# Designing a Minibinder for the Bacterial Ribonuclease P Protein

The target is the protein component of bacterial ribonuclease P, the enzyme that trims the leading end from precursor transfer RNAs. The binder is a minibinder of 73 residues. All structures and outcomes here are computed, not measured: each verdict comes from modelling the complex and judging its interface, so whether any design really binds is unknown.

Target sequence: MLPKVHRLTNSEDFRRTVRSGQRSVTPTLVLHSAFDGGDDPARFGVTVSKSVGGSVVRHRVARQIRHGILDRLTDVPSGSRWVIRALPAAGAQASGDRASPGTDVQDGIELALRGTGR

Starting binder sequence: SDEEEEEYIAFLKEKFKDEMSDKMLKKVKKHFSSADLAILVDPNASEDDRMDAFNEVFMFVMEEEDKEEEDDQ

Predicted starting complex, target first:
Amino acid sequence: MLPKVHRLTNSEDFRRTVRSGQRSVTPTLVLHSAFDGGDDPARFGVTVSKSVGGSVVRHRVARQIRHGILDRLTDVPSGSRWVIRALPAAGAQASGDRASPGTDVQDGIELALRGTGR
Amino acid sequence: SDEEEEEYIAFLKEKFKDEMSDKMLKKVKKHFSSADLAILVDPNASEDDRMDAFNEVFMFVMEEEDKEEEDDQ
Repeated sequence: MLPKVHRLTNSEDFRRTVRSGQRSVTPTLVLHSAFDGGDDPARFGVTVSKSVGGSVVRHRVARQIRHGILDRLTDVPSGSRWVIRALPAAGAQASGDRASPGTDVQDGIELALRGTGR
Repeated sequence: SDEEEEEYIAFLKEKFKDEMSDKMLKKVKKHFSSADLAILVDPNASEDDRMDAFNEVFMFVMEEEDKEEEDDQ
């Protein structure tokens, strides 16, 4: 579970991040990111559509994404806004060497940060 | 139930305002099950589950708005 301070709840920010944000693609996720510059905490929205799987699978995928965010949270810039969308591949529990949503979140954040010069 | 339905419709109209026209509401109800929409107003659902449900609806509404604009062009 993300702390409330890190949850993206503002509809305008959500829309702007998706429509106008930087788009970073990994095997299991698409990340939209906007870097507004500011001192407020980074905020994240997570979306997992039915194309990913049934309810149990979608809940698991959302949990994996949130854990991946928390593992990198100290590296994420203040004032940033993120919307993370799971791709259908995120629902697959393939054999153990495959990318997971949790590691893809971390990779996707890294890709997006490289685009800004960190 | 009919009471749950009235509750999540009110919630959707409050959160989306003009974006939740009667036409859009029909699309949302066609795409999402009543059980999925009931999560939005379920006091027993976790905060994560309610936020996930809301984000799914919001993404759907944004995508449908884009389609309507494209069709009108």

The site is strongly basic. Around it stand the target's Arg7, Arg15, Arg19, Lys50, Arg66 and Arg85, with greasier ground at the target's Phe14 and Val18 and a stretch of exposed backbone near Val46 to Ser49. The starting binder meets it mostly with helix 4, rich in acidic residues, helped by Glu19 in a loop and Asp36 in helix 3. At each step, substitutions are made in the best design so far, called the parent sequence, and the result is compared with it.

## D52S, F54H and F58Y

Problem: Three helix 4 residues change together. Asp52 becomes a small neutral serine, Phe54 becomes histidine, and Phe58 gains a hydroxyl as tyrosine. Does the trio help?

Solution: The modelled interface is essentially unchanged, and the parent sequence stays. Asp52 had a salt bridge with the target's Arg66, while Ser52 hardly reaches it. Residue 54 has little to do with the target in either form. Tyr58 still packs on the target's Ser11 and Phe14 but leaves Arg15. Keeping an aromatic ring at position 58 may help to limit the cost, though the trio cannot be separated.

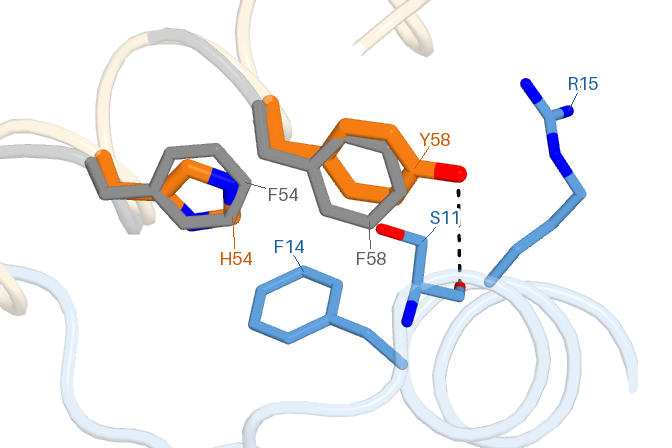
Close-up of F58Y and F54H, with the old side chains gray, the new ones orange and the target's Ser11, Phe14 and Arg15 blue. These views use one predicted model apiece and draw its polar contacts as dashes; the text follows the consensus of the predictions, so the two can differ.

## E19R, M51D and F58R

Problem: Now the charges move. Loop residue Glu19 becomes arginine, and in helix 4 Met51 becomes aspartate and Phe58 becomes arginine. What should a basic site make of two new arginines and one new acid?

Solution: This triple variant is a far better predicted binder and becomes the new parent sequence. Glu19 gives up a salt bridge with the target's Arg15, and Arg19 packs on that same arginine despite the like charge. Asp51 adds a salt bridge to the packing Met51 already made on the target's Arg7. Arg58 trades some packing for hydrogen bonds to the backbone of the target's Leu8 and Thr9. The new polar contacts at 51 and 58 plausibly contribute, but no single substitution can take the credit.

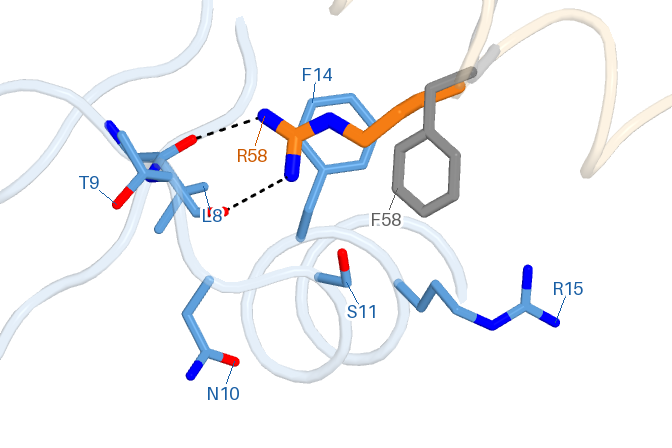
Close-up of F58R with the target's Leu8, Thr9, Asn10, Ser11, Phe14 and Arg15.

## E56R

Problem: Glu56 lies in helix 4, facing the target's exposed stretch of backbone. What happens if its negative charge is replaced by a positive one?

Solution: The variant is a poorer predicted binder, so the parent sequence is kept. Glu56 hydrogen-bonds to the backbone of the target's Val48 and Ser49 and packs on Thr47. Arg56 keeps only packing on Val48 and Ser49, and it comes close to the target's Arg58. Repulsion between like charges is a likely part of the loss.

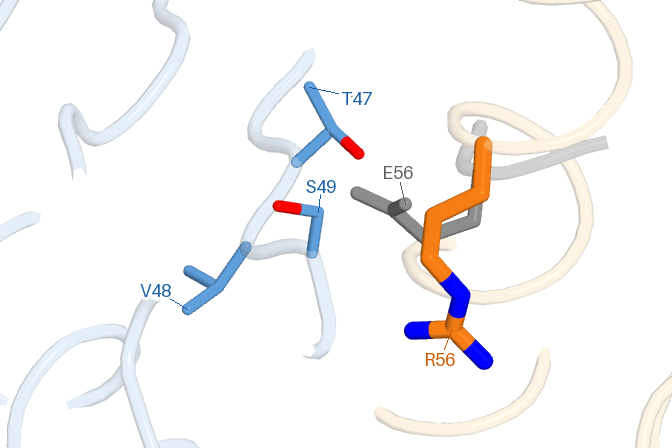
Close-up of E56R with the target's Thr47, Val48 and Ser49.

## D36N

Problem: Asp36 sits in helix 3, away from the main contact helix. Asparagine is almost the same size but carries no charge. Does the charge matter here?

Solution: By the model, the variant is less likely to bind, and the parent sequence stands. Asp36 forms a salt bridge with the target's Lys50, and Asn36 makes no steady contact at all. A neutral side chain cannot form that ion pair, which probably explains some of the decline. Binder residue Glu56 also loses its hydrogen bonds to the target's backbone in this model.

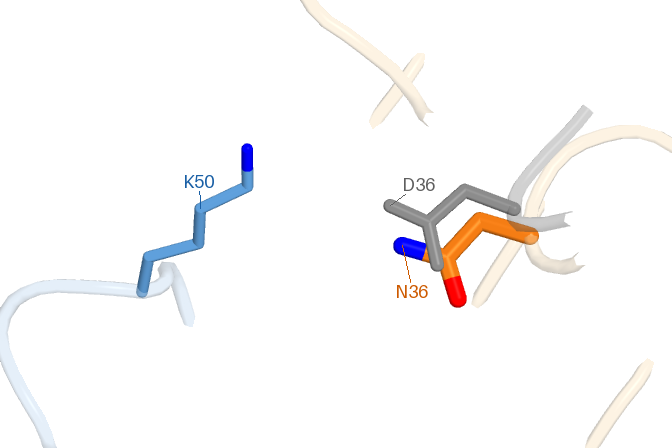
Close-up of D36N with the target's Lys50.

## D51N, N55D and E56F

Problem: Three helix 4 positions change at once: Asp51 loses its charge, Asn55 gains one, and Glu56 becomes a large aromatic. Can the interface absorb all this?

Solution: The set is predicted to be tolerated, with no real gain or loss, and the parent sequence is retained. The binder does shift on the target, however. Asn51 gives up the salt bridge with the target's Arg7 and packs on Met1. Asp55 loses its hold on Phe14 and the backbone of Val46. Phe56 settles against the target's Val48, His59 and Ala62, where its greasy ring may offset some of the lost polar contacts.

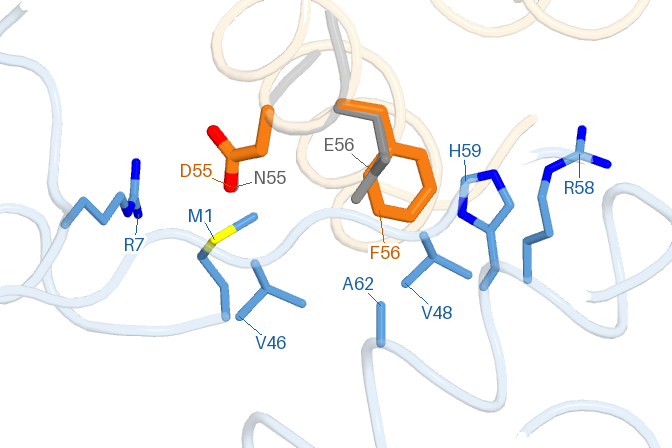
Close-up of E56F and N55D, the old binder laid onto the new pose, with the target's Met1, Arg7, Val46, Val48, Arg58, His59 and Ala62.

## M62T

Problem: Met62, in helix 4, is long and greasy. Threonine is shorter and partly polar. Is the bulk needed?

Solution: The substitution is predicted to be advantageous, and M62T is carried forward in the new parent sequence. Met62 packs on the target's Phe14, Arg15, Val18 and Arg19, and its backbone hydrogen-bonds to Arg19. Thr62 keeps all of that packing except Phe14 but loses the backbone bond. Nearby, Glu69 of the binder gains a salt bridge with the target's Arg19 as Glu65 loses one. Perhaps a smaller, more polar side chain simply sits more easily among arginines.

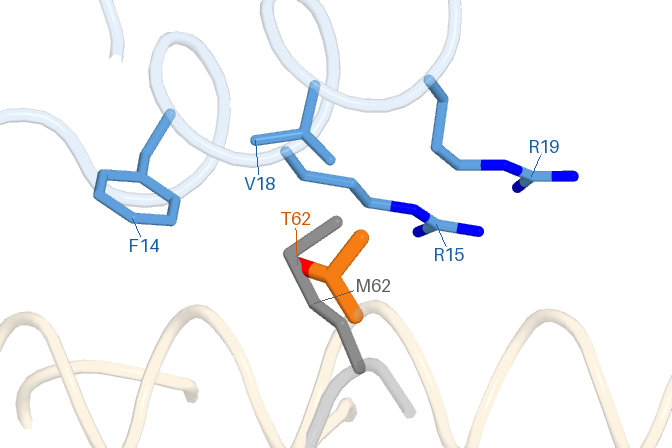
Close-up of M62T with the target's Phe14, Arg15, Val18 and Arg19.

## D48I

Problem: Asp48 lies in helix 4, near the start of the target chain. Isoleucine replaces its charge with a branched, greasy side chain. Is that a fair exchange?

Solution: The modelled interface deteriorates, and the parent sequence is unchanged. Asp48 makes salt bridges with the target's Arg7 and Arg66 and packs on Met1. Ile48 keeps only Met1. An uncharged side chain cannot pair with the two arginines, a likely reason for the drop.

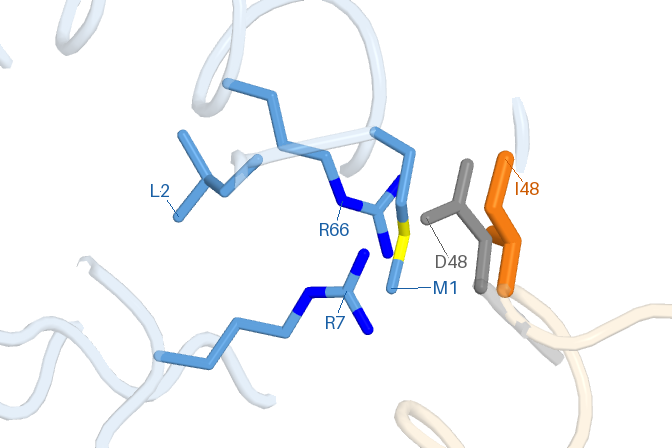
Close-up of D48I with the target's Met1, Leu2, Arg7 and Arg66.

## F54L

Problem: Phe54 is in helix 4 but at the margin of the interface. Leucine is smaller, though still hydrophobic. Should so peripheral a position matter?

Solution: The substitution is expected to enhance affinity, and F54L joins the parent sequence. Yet Phe54 only grazes the target's Ser11, and Leu54 has no steady contact. Elsewhere, binder residue Phe16 now packs on Ser11, while Arg58 packs on the target's Asn10 but loses its backbone bonds to Leu8 and Thr9. These mixed changes do not really explain the gain.

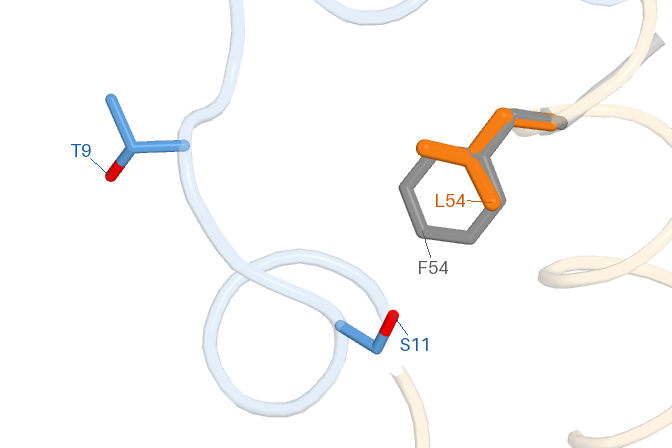
Close-up of F54L with the target's Thr9 and Ser11.

## N55D

Problem: Asn55, in helix 4, becomes aspartate, a side chain of nearly identical size with a negative charge. At a basic site, is one more acid welcome?

Solution: It is predicted to be strongly damaging, and the parent sequence stays. Strikingly, Asp55 keeps the old contacts: packing on the target's Phe14 and a hydrogen bond to the backbone of Val46. Around it, Asp48 of the binder loses its salt bridge with the target's Arg66, while Asp51 replaces Glu47 as the partner of Arg7. The lost ion pair may contribute, but the contacts do not account for so large a fall.

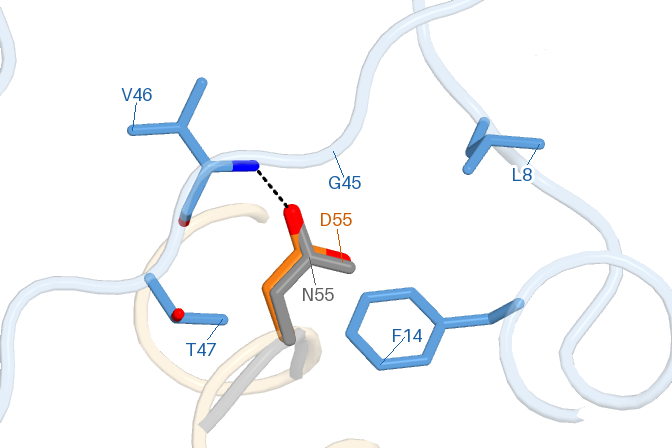
Close-up of N55D with the target's Leu8, Phe14, Gly45, Val46 and Thr47.

## R19K, E47D and R58Y

Problem: In the loop, Arg19 becomes lysine. In helix 4, Glu47 is shortened to aspartate and Arg58 becomes tyrosine. Do these partly conservative changes add up to anything?

Solution: Overall the prediction hardly moves, and the parent sequence remains. Lys19 keeps the salt bridge with the target's Glu12 but loses a hydrogen bond to the backbone of Ser11. Asp47 loses its salt bridge with Arg7, perhaps because it is shorter. Tyr58 still packs on Asn10, Ser11 and Phe14, and hydrogen-bonds to the backbone of Thr9 and Asn10. Losses and gains appear together, and their separate effects are unknown.

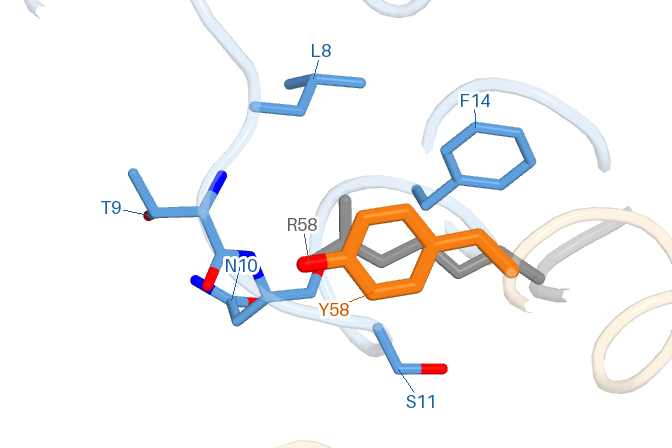
Close-up of R58Y with the target's Leu8, Thr9, Asn10, Ser11 and Phe14.

## D36N, R58N and E63D

Problem: Asp36 in helix 3 becomes neutral, Arg58 in helix 4 becomes a short asparagine, and Glu63, also in helix 4, is trimmed to aspartate. How much does the trio cost?

Solution: Very little, by the model: the variant is about as likely to bind as the parent sequence, which is kept. Asn36 hardly touches the target's Lys50, where Asp36 had a salt bridge. Asn58 still packs on Ser11 and Phe14. Asp63 retains the salt bridge with Arg85, as its unchanged charge would allow.

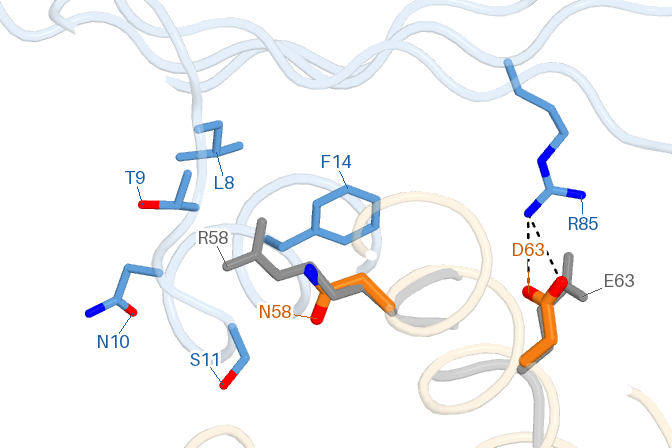
Close-up of R58N and E63D with the target's Leu8, Thr9, Asn10, Ser11, Phe14 and Arg85.

## R19K

Problem: Here the loop substitution at Arg19 is made alone. Lysine keeps the positive charge. Is charge all that counts?

Solution: The variant is a much poorer predicted binder, and the parent sequence holds. Arg19 has a salt bridge with the target's Glu12, a hydrogen bond to the backbone of Ser11 and packing on Arg15. Lys19 is left with only the unfavorable nearness to Arg15. When the same lysine came with E47D and R58Y, it kept its bond to Glu12 and the prediction held level, so losing that ion pair may matter here.

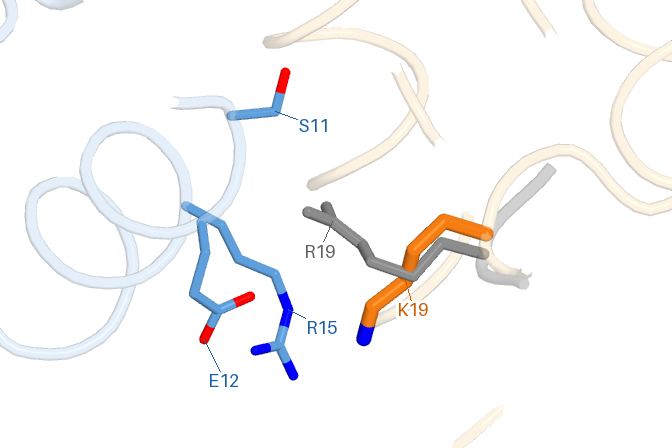
Close-up of R19K with the target's Ser11, Glu12 and Arg15.

## D49L, N55H and D66Y

Problem: Three polar helix 4 residues change: Asp49 to leucine, Asn55 to histidine and Asp66 to tyrosine. Can bulk stand in for polarity?

Solution: The trio is expected to reduce affinity severely, so the parent sequence is retained. The binder shifts on the target. Leu49 loses the hydrogen bond to His59, and His55 swaps Phe14 and the backbone of Val46 for packing on Arg7. Tyr66 packs on Phe14, Arg15 and Val18 but gives up a salt bridge with Arg19. The loss of polar and charged contacts probably hurts, though no one substitution can be blamed.

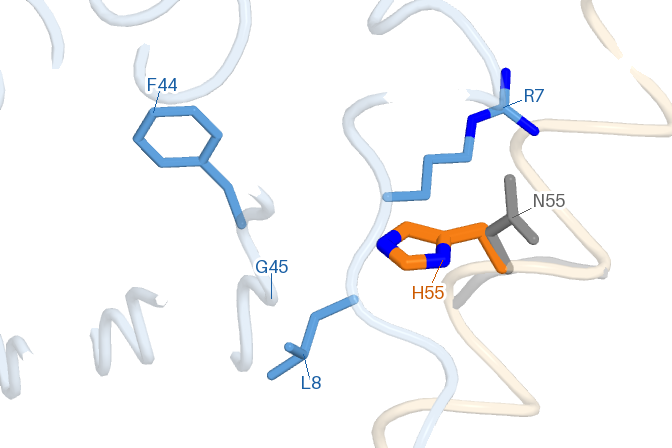
Close-up of N55H, the old binder laid onto the new pose, with the target's Arg7, Leu8, Phe44 and Gly45.

## M59R

Problem: Met59 sits in the middle of helix 4's contact face. What does a long, charged arginine do there?

Solution: The substitution is predicted to be highly damaging, and the parent sequence stays. Met59 packs on the target's Phe14, Val18, Thr47 and Arg85. With Arg59 the model no longer settles on a trustworthy placement, so no new contacts can be read. A positive charge in a partly greasy spot beside Arg85 is a plausible cause.

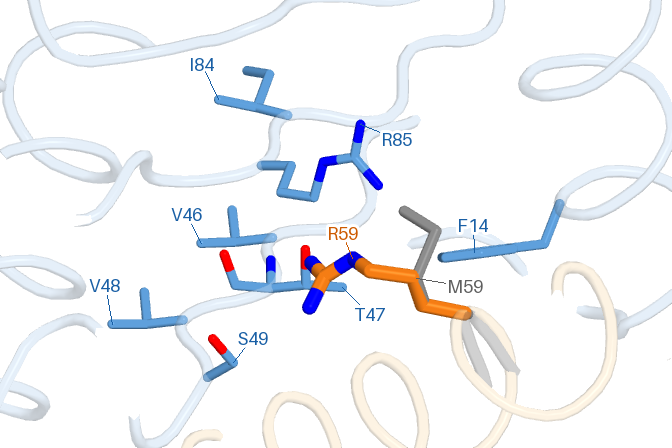
Close-up of M59R, the variant laid onto the earlier design's pose, with the target's Phe14, Val46, Thr47, Val48, Ser49, Ile84 and Arg85.

## R58A

Problem: Arg58 in helix 4 is cut back to alanine, removing both its length and its charge. How much does the interface depend on it?

Solution: Hardly at all, it seems: the prediction stays level, and so does the parent sequence. Arg58 packs on the target's Asn10, Ser11 and Phe14 and hydrogen-bonds to Ser11, whereas Ala58 packs on Phe14 alone. Binder residue Lys15 gains a hydrogen bond to the backbone of Thr9, which may compensate in part.

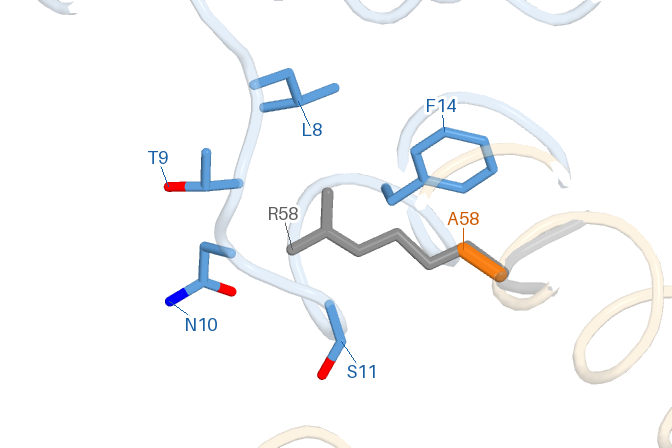
Close-up of R58A with the target's Leu8, Thr9, Asn10, Ser11 and Phe14.

## E56N

Problem: Glu56 in helix 4 becomes asparagine, shorter and neutral but still polar. Is polarity enough?

Solution: The substitution is predicted to be tolerated, without improving on the parent sequence, which is kept. Glu56 packs on the target's Thr47 and Ser49 and hydrogen-bonds to the backbone of Val48 and Ser49. Asn56 keeps just the bond to Val48. That remaining polar contact may be sufficient here.

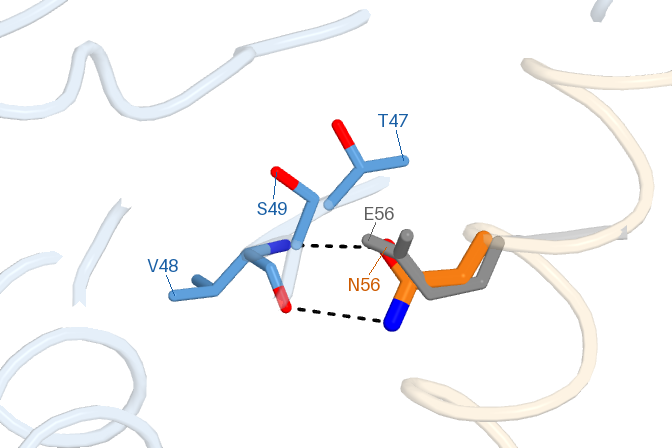
Close-up of E56N with the target's Thr47, Val48 and Ser49.

## E47D, D48Y and E56N

Problem: E56N returns with two helix 4 companions: Glu47 shortened to aspartate, and Asp48 turned into tyrosine. Does the combination hold up?

Solution: It is a poorer predicted binder, and the parent sequence stands. Asp47 keeps the salt bridge with the target's Arg7. Tyr48 packs on Met1 and Arg66 and hydrogen-bonds to the backbone of Met1, but it cannot replace Asp48's salt bridges with Arg7 and Arg66. Asn56 now bonds to Thr47. Losing the charge at 48 is a reasonable suspect, not a proven one.

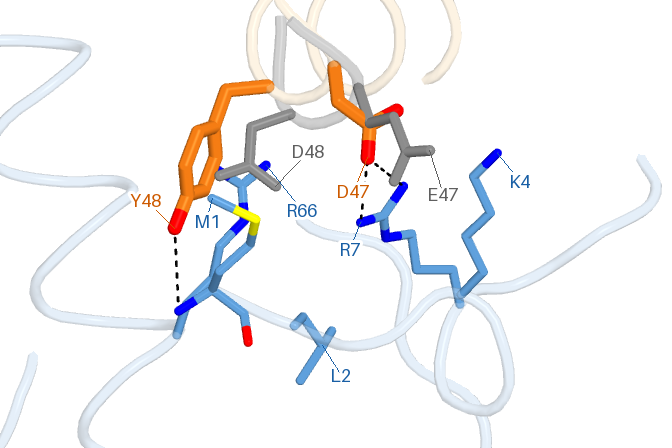
Close-up of D48Y and E47D with the target's Met1, Leu2, Lys4, Arg7 and Arg66.

## D36F, D51E and N55L

Problem: Asp36 in helix 3 becomes phenylalanine. In helix 4, Asp51 is lengthened to glutamate and Asn55 becomes leucine. Will the site accept them?

Solution: The modelled interface deteriorates badly, and the parent sequence is unchanged. Asp36 had a salt bridge with the target's Lys50, Asp51 hardly touched Arg7, and Asn55 held Phe14 and the backbone of Val46. The variant yields no dependable placement, so its contacts cannot be judged. Greasy side chains at 36 and 55 cannot replace the lost polar bonds, a possible cause that this trio cannot test separately.

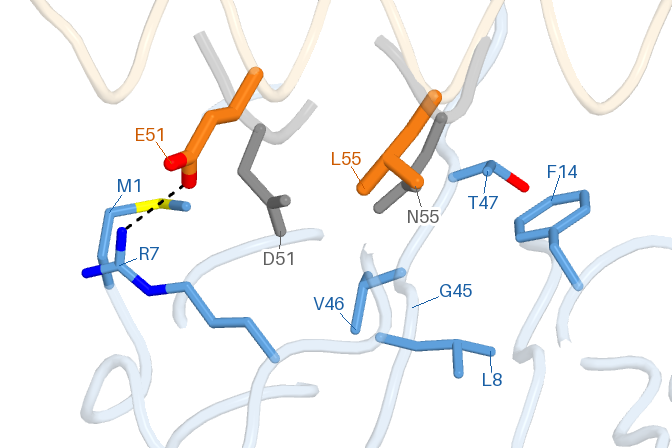
Close-up of N55L and D51E with the target's Met1, Arg7, Leu8, Phe14, Gly45, Val46 and Thr47.

## The final design

The best design carries E19R, M51D, F54L, F58R and M62T, and is a far better predicted binder than the starting one.

Final binder sequence: SDEEEEEYIAFLKEKFKDRMSDKMLKKVKKHFSSADLAILVDPNASEDDRDDALNEVRMFVTEEEDKEEEDDQ

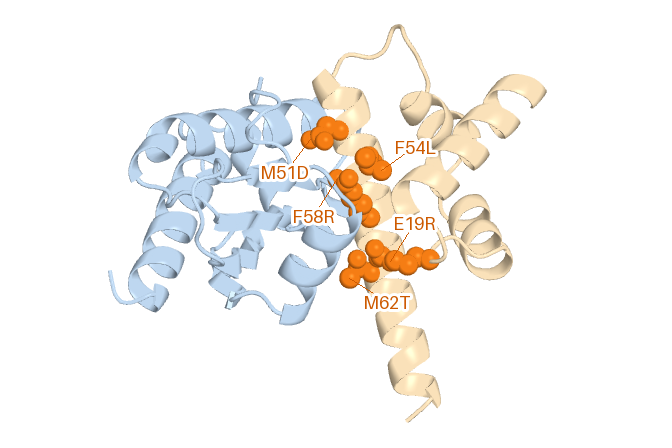
The whole final complex, target pale blue and binder pale orange, with the side chains that differ from the start as orange spheres.

## What this target wants from a binder

The predictions favor an acidic helix 4 laid across the target's arginines. Asp48 is the clearest case: both substitutions that remove its charge come out worse, one of them alone. Glu47, Asp52, Glu63, Glu65, Asp66 and Glu69 also pair with arginines in the final model, but none of them is tested alone. In helix 3, an acid at 36 is favored by the single test, though its loss is tolerated in one combination.

Some positions need a particular shape as well as polarity. Asn55 is best left alone: aspartate by itself is far worse, although one combination tolerates it, and the sets containing histidine or leucine fare badly. Position 56 accepts glutamate or asparagine, while arginine is disfavored. At 59, methionine suits the mixed surface around Phe14 and Val18, and arginine is to be avoided. At 62, threonine is preferred to methionine, and at 54 leucine to phenylalanine, the latter for reasons the contacts leave open.

In the loop, Arg19 is favored over lysine when tested alone, probably through the target's Glu12, though one combination blurs the point. Position 58 is forgiving: alanine does as well as arginine, so the large gain seen when E19R, M51D and F58R arrive together should not be credited to Arg58. Above all, the predictions advise against adding positive charge at 56 or 59, and against trading the acid at 48 for a neutral side chain.